Client: The target is a GIY-YIG domain-containing protein from Clostridiaceae: MDKKLSRKEMIAQYKEAKLDMGVYRIKNVKTGKYLLGSTTDIKNIYNKFEFGAQTSTPGVFPRKLAADITEYGFDNFSIEVLELLDVKPEMTKSEIDEELKLLEDIWRDKLGKGNEY

The starting antibody Fv, numbered sequentially along each chain, is: VH: EVQLQESGPSLVKPSQTLSLTCSVTGDSIFYVEWSWIRKFPGNKLEYMGYIDEGGSTHYHPSLKSRISITRDTSKNQHYLQLSSVTTEDTATYYCANYLGEYWGEGTLVTVSA VL: DIVLTQSPATLSVTPGDSVSLSCRASQSVDSYLHWYQQKSHESPRLLIKYAKTLASGIPSRFSGSGSGTDFTLSINSVETEDFGMYFCQQSYTDSDTFGGGTKLEIK

Here is the predicted structure of the unmutated complex.
Amino acid sequence: MDKKLSRKEMIAQYKEAKLDMGVYRIKNVKTGKYLLGSTTDIKNIYNKFEFGAQTSTPGVFPRKLAADITEYGFDNFSIEVLELLDVKPEMTKSEIDEELKLLEDIWRDKLGKGNEY
Amino acid sequence: EVQLQESGPSLVKPSQTLSLTCSVTGDSIFYVEWSWIRKFPGNKLEYMGYIDEGGSTHYHPSLKSRISITRDTSKNQHYLQLSSVTTEDTATYYCANYLGEYWGEGTLVTVSA
Amino acid sequence: DIVLTQSPATLSVTPGDSVSLSCRASQSVDSYLHWYQQKSHESPRLLIKYAKTLASGIPSRFSGSGSGTDFTLSINSVETEDFGMYFCQQSYTDSDTFGGGTKLEIK
Repeated sequence: MDKKLSRKEMIAQYKEAKLDMGVYRIKNVKTGKYLLGSTTDIKNIYNKFEFGAQTSTPGVFPRKLAADITEYGFDNFSIEVLELLDVKPEMTKSEIDEELKLLEDIWRDKLGKGNEY
Repeated sequence: EVQLQESGPSLVKPSQTLSLTCSVTGDSIFYVEWSWIRKFPGNKLEYMGYIDEGGSTHYHPSLKSRISITRDTSKNQHYLQLSSVTTEDTATYYCANYLGEYWGEGTLVTVSA
Repeated sequence: DIVLTQSPATLSVTPGDSVSLSCRASQSVDSYLHWYQQKSHESPRLLIKYAKTLASGIPSRFSGSGSGTDFTLSINSVETEDFGMYFCQQSYTDSDTFGGGTKLEIK
């Protein structure tokens, strides 16, 4: 039998989850090349990276990044949160996905394409 | 730990559609690219295709008109459909992740009248 | 698509011998060339990724070399557990392909 959360506790958990959405990059600190992405769950990106490093499985990442991780090792990569999405209460899942893609494209233009995987 | 298991019929008649399921368990939430590979009698491997992180599919050119790879991320399952089979499609079918760090046990499918 | 040609088709050796298996690509695959072992009645097993990097849990008697079109898998002092099929695979294009395989068998 689970204890119920208070309304304030449920709202706090909801807001915390929404603050974890945004645009990130996984950067090779030796070369400056990076994978740019967006996600509804930034914590999952960190967890995925830690899992790959602990198990020596670069194949959890897209092919171009996996190749470079295999060459340089996980220790030479960093995860950077570039911008958090300001999620508004009225946004649907579809609108959130659309805003994340737009924000990612804005960052892609800002950073230039020369070092992107 | 990740585990993969193929399932589906072991016997399919010519001209029918071969349908297989790959069920993935363990730490599979982190893997995003899944492949289908088959081994013919005579120990020849063919990479049939894969589905990438974004859901786009990539197929061997010789199979492109007959193959479909799909997924259901809520069930941690990936699916192979191969239409219009002939006896030449008799093979052991495997699912695997990118780089082949994990493979299923394989399932033999015989195409016979 | 990219054709991978493995040679020899069969290699008969005595345990303790050192061997080299060849994989030649019809066009450059850079370093996107991987090696797998498959023993009778088993699933394939990744040995070498990206031409030269040993996969997790693979003994150091295995090594890979090459880039572009010519690749080699080397086994230093073959053990009885090493007999079976060996395949190369390229992932340079979105149309991945396997080589025809080399069978390593006991003399």

Consultant: All structures and changes in binding here are predictions, not measurements.

Client: Can VH Y31T be regarded as beneficial for engaging the target?

Consultant: Yes, it is predicted to be highly beneficial. In CDR-H1, VH Tyr31 lies against the target's Phe51 and Val60, whereas threonine hydrogen-bonds through its backbone to target Lys48. VH Glu33 and VH Asn97 also gain hydrogen bonds to the target's backbone, so a smaller residue may let the antibody settle better. This variant becomes the template.

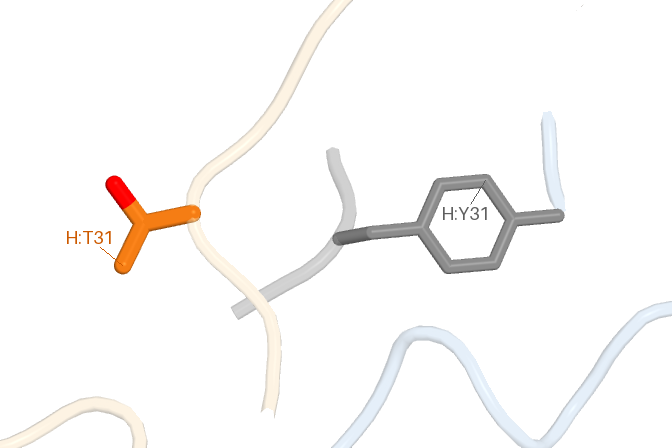
VH Y31T, with the old binder overlaid on the new pose, the old side chain gray and the new orange; target residues, blue in close-ups, are too distant to appear. Throughout, dashed lines are the polar contacts of just the one model drawn; only those that persist from model to model count as bonds in the text.

Client: Does binding get worse or better with VH E101P plus VL Y50H?

Consultant: Worse, according to the prediction. Proline in CDR-H3 keeps contact with target Thr57 but loses the hydrogen bond from VH Glu101 to the target's Gly59 backbone. Histidine in CDR-L2 gives up VL Tyr50's contact with target Ala66 and its bond to the Ala67 backbone. Either loss could matter.

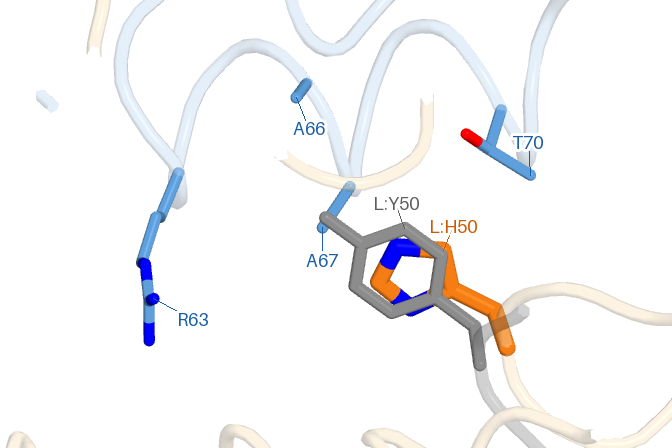
VL Y50H with target Arg63, Ala66, Ala67 and Thr70.

Client: Is VH E33Y with VL D96E expected to increase affinity?

Consultant: No, a large decrease is expected. VH Glu33 forms a salt bridge with target Arg63, while the uncharged tyrosine rests on target Phe61 and Pro62 instead. VL Glu96 preserves the aspartate's bridge to Arg63, which makes the VH mutation the likelier cause, though neither is tested alone.

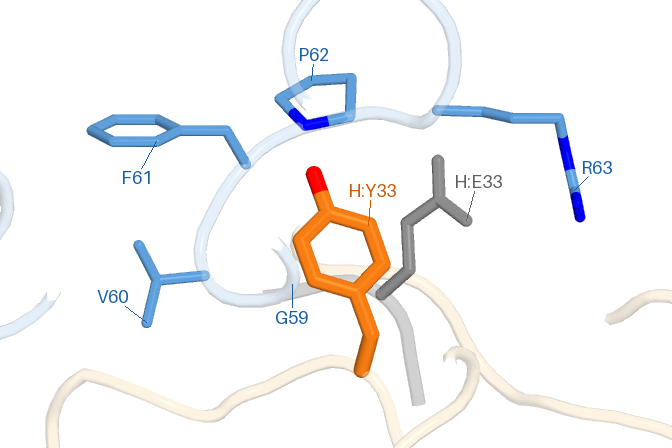
VH E33Y with target Gly59 through Arg63.

Client: Can VH F30T with VL Y50H be considered beneficial?

Consultant: No, it is predicted to be very detrimental. The template's VH Phe30 lies against Asn44, Asn47, Lys48 and Phe51 on a target helix, which threonine is probably too small to cover. The variant has no reliable pose, however, and also lacks VL Tyr50, so the blame remains uncertain.

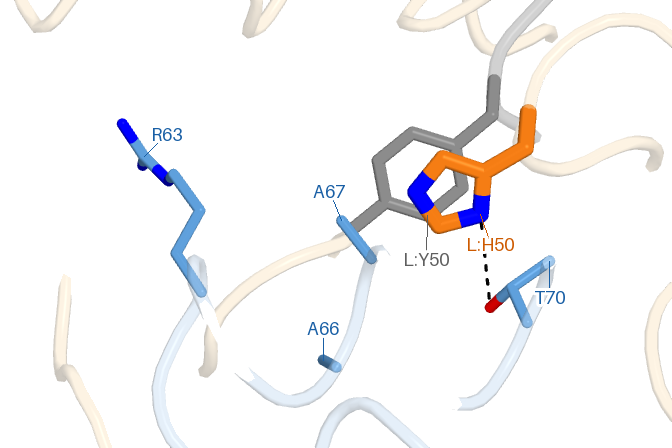
VL Y50H with target Arg63, Ala66, Ala67 and Thr70.

Client: Is binding worse or better with VH E101R?

Consultant: Worse, most likely. The modelled arginine hydrogen-bonds to target Thr57, but the glutamate's bond to the Gly59 backbone disappears, as does VH Asn97's. A carboxylate can accept a hydrogen bond from a backbone amide, which the side chains of arginine and proline cannot, and that may be what this loop needs.

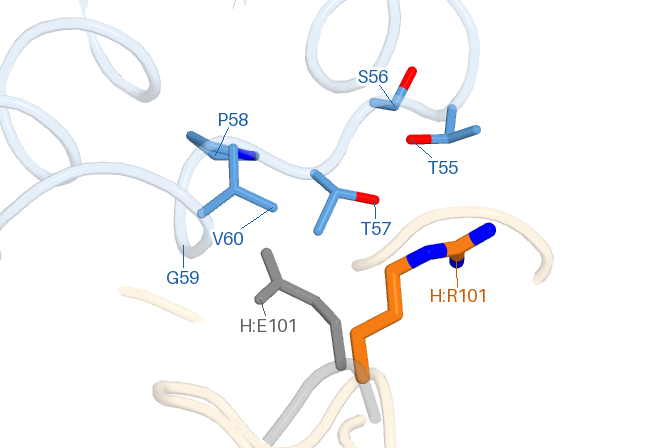
VH E101R with target Thr55 through Val60.

Client: Should we expect VH E53Q to raise affinity?

Consultant: No, a decrease is expected. In CDR-H2, VH Glu53 forms a salt bridge with target Lys48 and touches Pro62. Glutamine keeps the Pro62 contact but offers the lysine only a neutral hydrogen bond. Since the two side chains have similar shapes, the charge seems to be what counts.

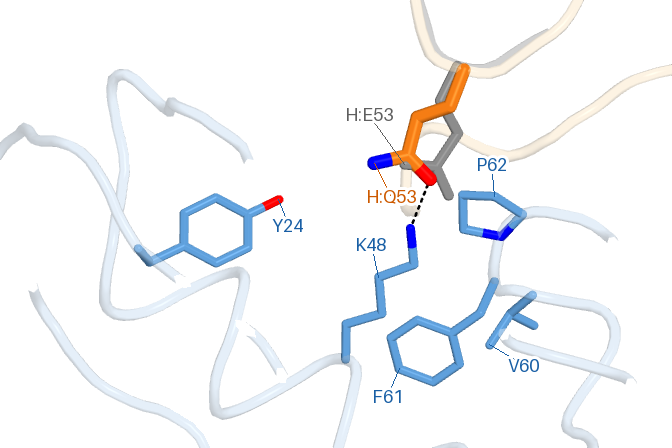
VH E53Q with target Tyr24, Lys48, Val60, Phe61 and Pro62.

Client: Can VH T31I be regarded as helpful?

Consultant: No, it is predicted to be strongly detrimental. Isoleucine contacts target Phe51 and Val60, as the original tyrosine does, and the backbone bond to Lys48 is lost. VH Glu33 also loses part of its hold on target Arg63. A larger hydrophobic residue here appears to shift the antibody into a poorer fit.

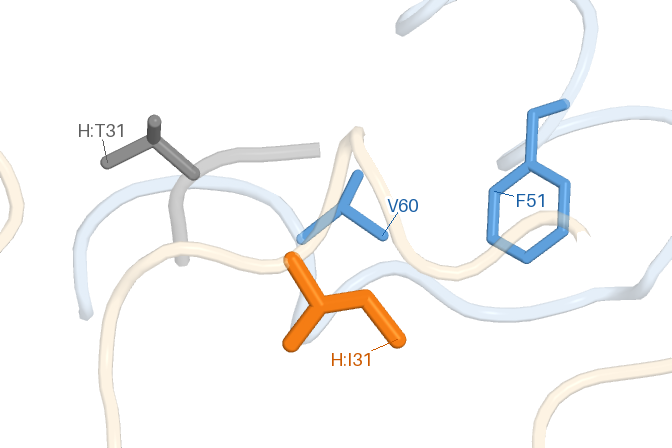
VH T31I with target Phe51 and Val60, the old binder overlaid on the new pose.

Client: Does VL D96S make binding worse or better?

Consultant: Much worse, in the model. VL Asp96 in CDR-L3 forms a salt bridge with target Arg63, whereas serine makes no lasting contact. The arginine also loses its bridge to VH Glu33 and its hydrogen bond to VH Tyr47. New bonds from VL Thr93 and VL Asp94 apparently cannot compensate, suggesting that the acid at VL 96 positions Arg63 between the chains.

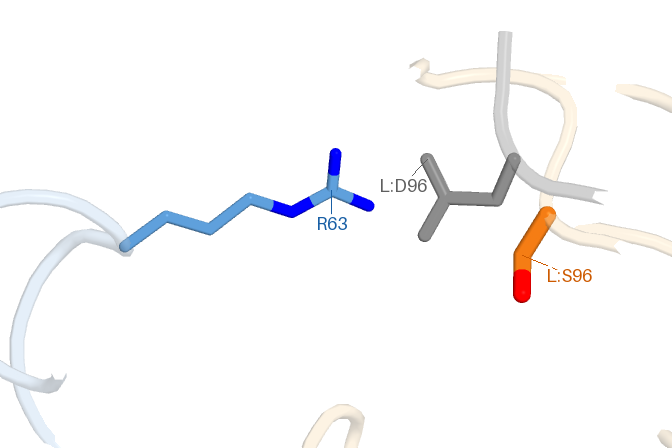
VL D96S with target Arg63.

Client: Is VH Y98L with VL S56D expected to improve affinity?

Consultant: No, a large drop is expected. VH Tyr98 in CDR-H3 lies against target Arg63 and Ala66; leucine touches Gly59 and Arg63 but misses Ala66. In CDR-L2, aspartate meets target Ser56, which the original serine only grazes. Losing a flat ring beside the arginine may hurt, but the two effects cannot be separated.

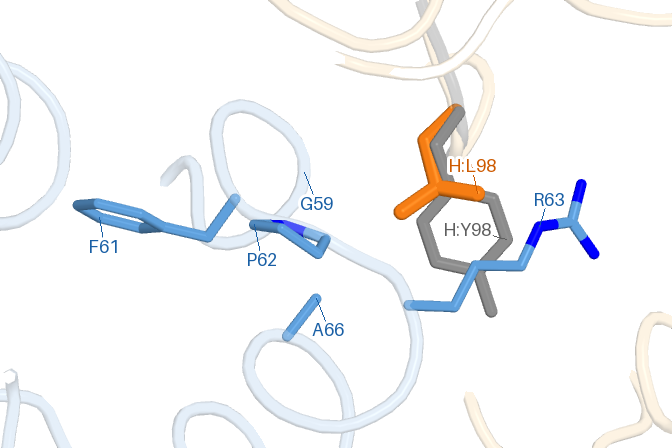
VH Y98L with target Gly59, Phe61, Pro62, Arg63 and Ala66.

Client: Would VH I29M with VH F30L count as beneficial?

Consultant: No, the pair is predicted to be very harmful. VH Ile29 only brushes target Asn44, while methionine reaches Lys48, Phe51 and Val60. But VH Leu30 holds none of the phenylalanine's contacts, and VH Thr31 loses its bond to Lys48. The loop seems to rearrange, with methionine a poor substitute for the ring.

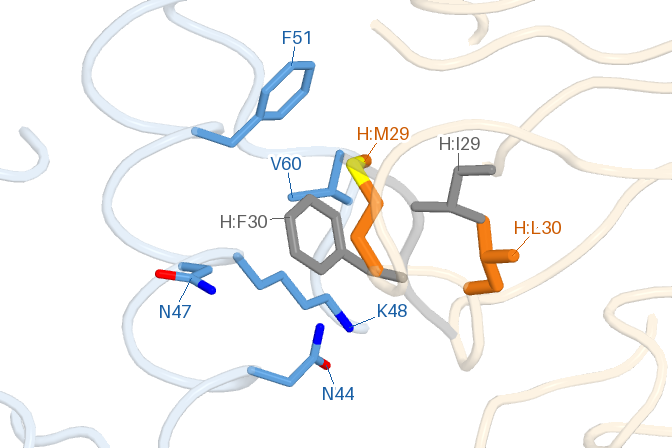
VH I29M and VH F30L with target Asn44, Asn47, Lys48, Phe51 and Val60.

Client: Is binding worse or better with VH Y102A plus VL T93L?

Consultant: Most likely far worse, and the prediction yields no dependable pose. In the template, VH Tyr102 rests on target Phe51 and Thr57, while VL Thr93 hardly reaches Arg63. Removing the aromatic ring is a plausible cause, although leucine could also disturb the polar surroundings of the arginine.

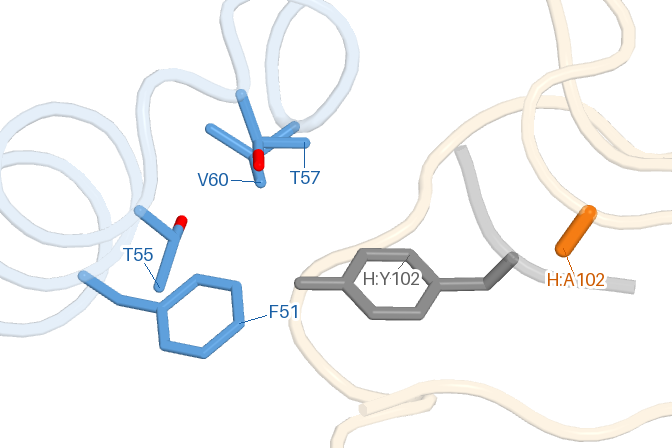
VH Y102A with target Phe51, Thr55, Thr57 and Val60.

Client: Is VH F30S with VL Y32F expected to increase affinity?

Consultant: No, a steep decrease is expected, again without a trustworthy pose. VL Tyr32, which touches target Ala67 in the template, sheds only a hydroxyl, whereas VH Phe30 loses the whole ring that covers the helix. Suspicion falls on VH 30, though it is never mutated alone.

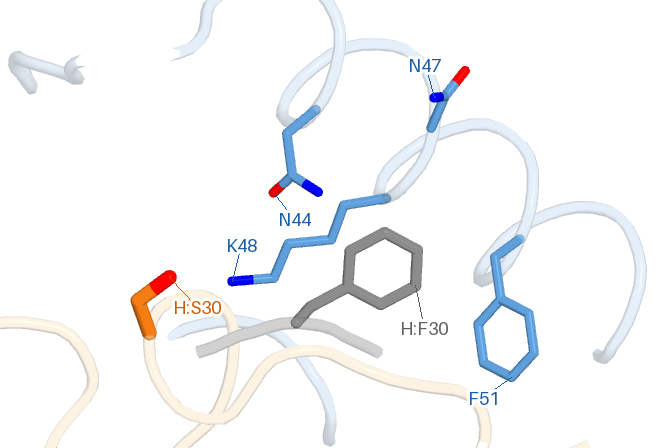
VH F30S with target Asn44, Asn47, Lys48 and Phe51, the variant overlaid on the template's pose.

Client: Can VH T31N with VH Y50H be regarded as beneficial?

Consultant: Yes, a benefit is predicted. VH Asn31 remains small and polar and keeps the backbone bond to target Lys48. In CDR-H2, histidine hydrogen-bonds to target Arg63, which VH Tyr50 merely rests against. VL Tyr50 gains a bond to the Arg63 backbone, while VH Glu33 loses one. Closer polar pairing around the arginine may explain the gain, but neither mutation can take sole credit. Both enter the template.

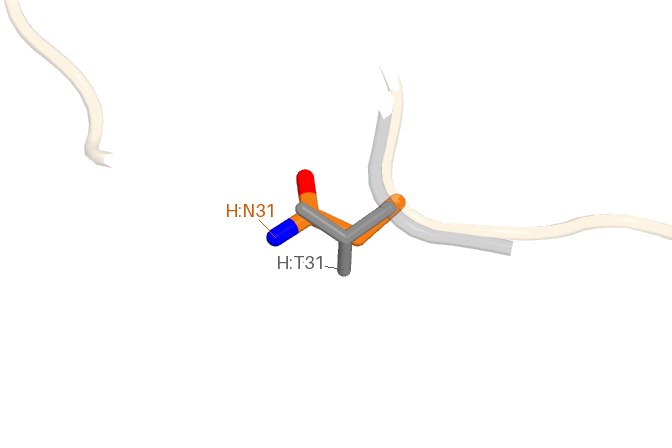
VH T31N, with no target residue near enough to be drawn.

Client: Does binding get worse or better with VH E53Y?

Consultant: Far worse, by prediction. Tyrosine contacts target Lys48, Phe61 and Pro62 and hydrogen-bonds to the Val60 and Phe61 backbone. Yet the salt bridge to Lys48 is gone, along with VH His50's bond to Arg63. As with glutamine, neutral contacts do not seem to replace the charge.

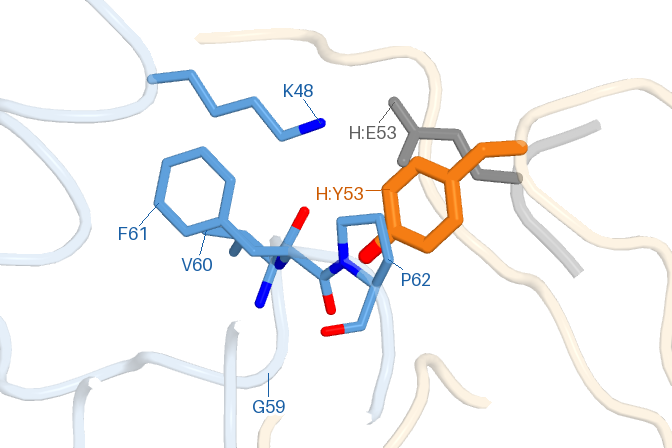
VH E53Y with target Lys48 and Gly59 through Pro62.

Client: Is VL S56G expected to increase affinity?

Consultant: No, essentially no change is expected. VL Ser56 only skims target Thr55 and Ser56, and glycine makes no persistent contact, so this side chain probably contributes little. The template keeps its serine.

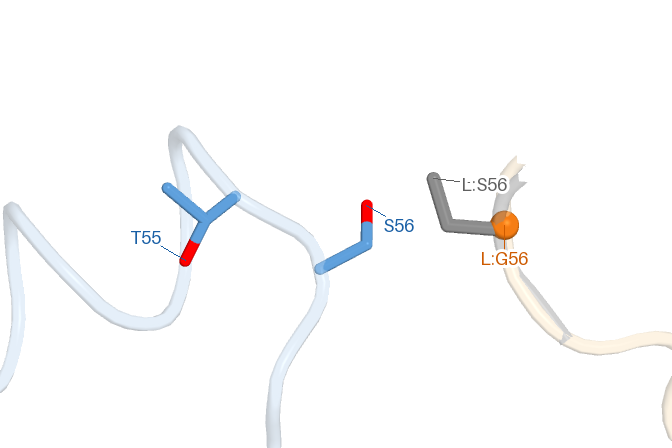
VL S56G with target Thr55 and Ser56.

Client: Which design comes out best overall?

Consultant: The template carrying VH Y31N and VH Y50H, which has a confidently modelled interface and is predicted to bind far better than the starting antibody: VH: EVQLQESGPSLVKPSQTLSLTCSVTGDSIFNVEWSWIRKFPGNKLEYMGHIDEGGSTHYHPSLKSRISITRDTSKNQHYLQLSSVTTEDTATYYCANYLGEYWGEGTLVTVSA VL: DIVLTQSPATLSVTPGDSVSLSCRASQSVDSYLHWYQQKSHESPRLLIKYAKTLASGIPSRFSGSGSGTDFTLSINSVETEDFGMYFCQQSYTDSDTFGGGTKLEIK

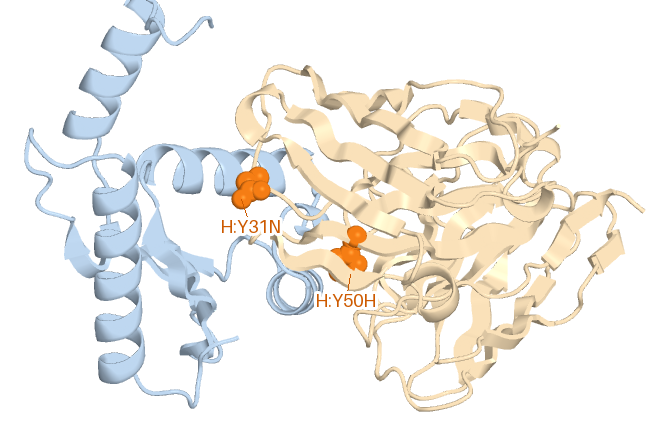
The final complex, with the target pale blue, the binder pale orange and side chains that differ from the start as orange spheres.

Client: What does this target want from a binder?

Consultant: The predictions favor acidic and polar partners around target Arg63: VL Asp96 and VH Glu33, supported by VL Asp94, VH Tyr47 and VH His50. They also favor glutamate at VH 53 for target Lys48, glutamate at VH 101 for the Gly59 backbone, and a small polar residue at VH 31.

Aromatic rings appear to carry the packing, though that evidence comes from paired mutations: VH Phe30 and VH Tyr102 near target Phe51, VH Tyr98 beside Arg63, and VL Tyr50 over Ala66, Ala67 and Thr70. The predictions argue against shrinking those rings, removing the key negative charges, or putting a larger hydrophobic residue at VH 31, even when doing so creates new contacts.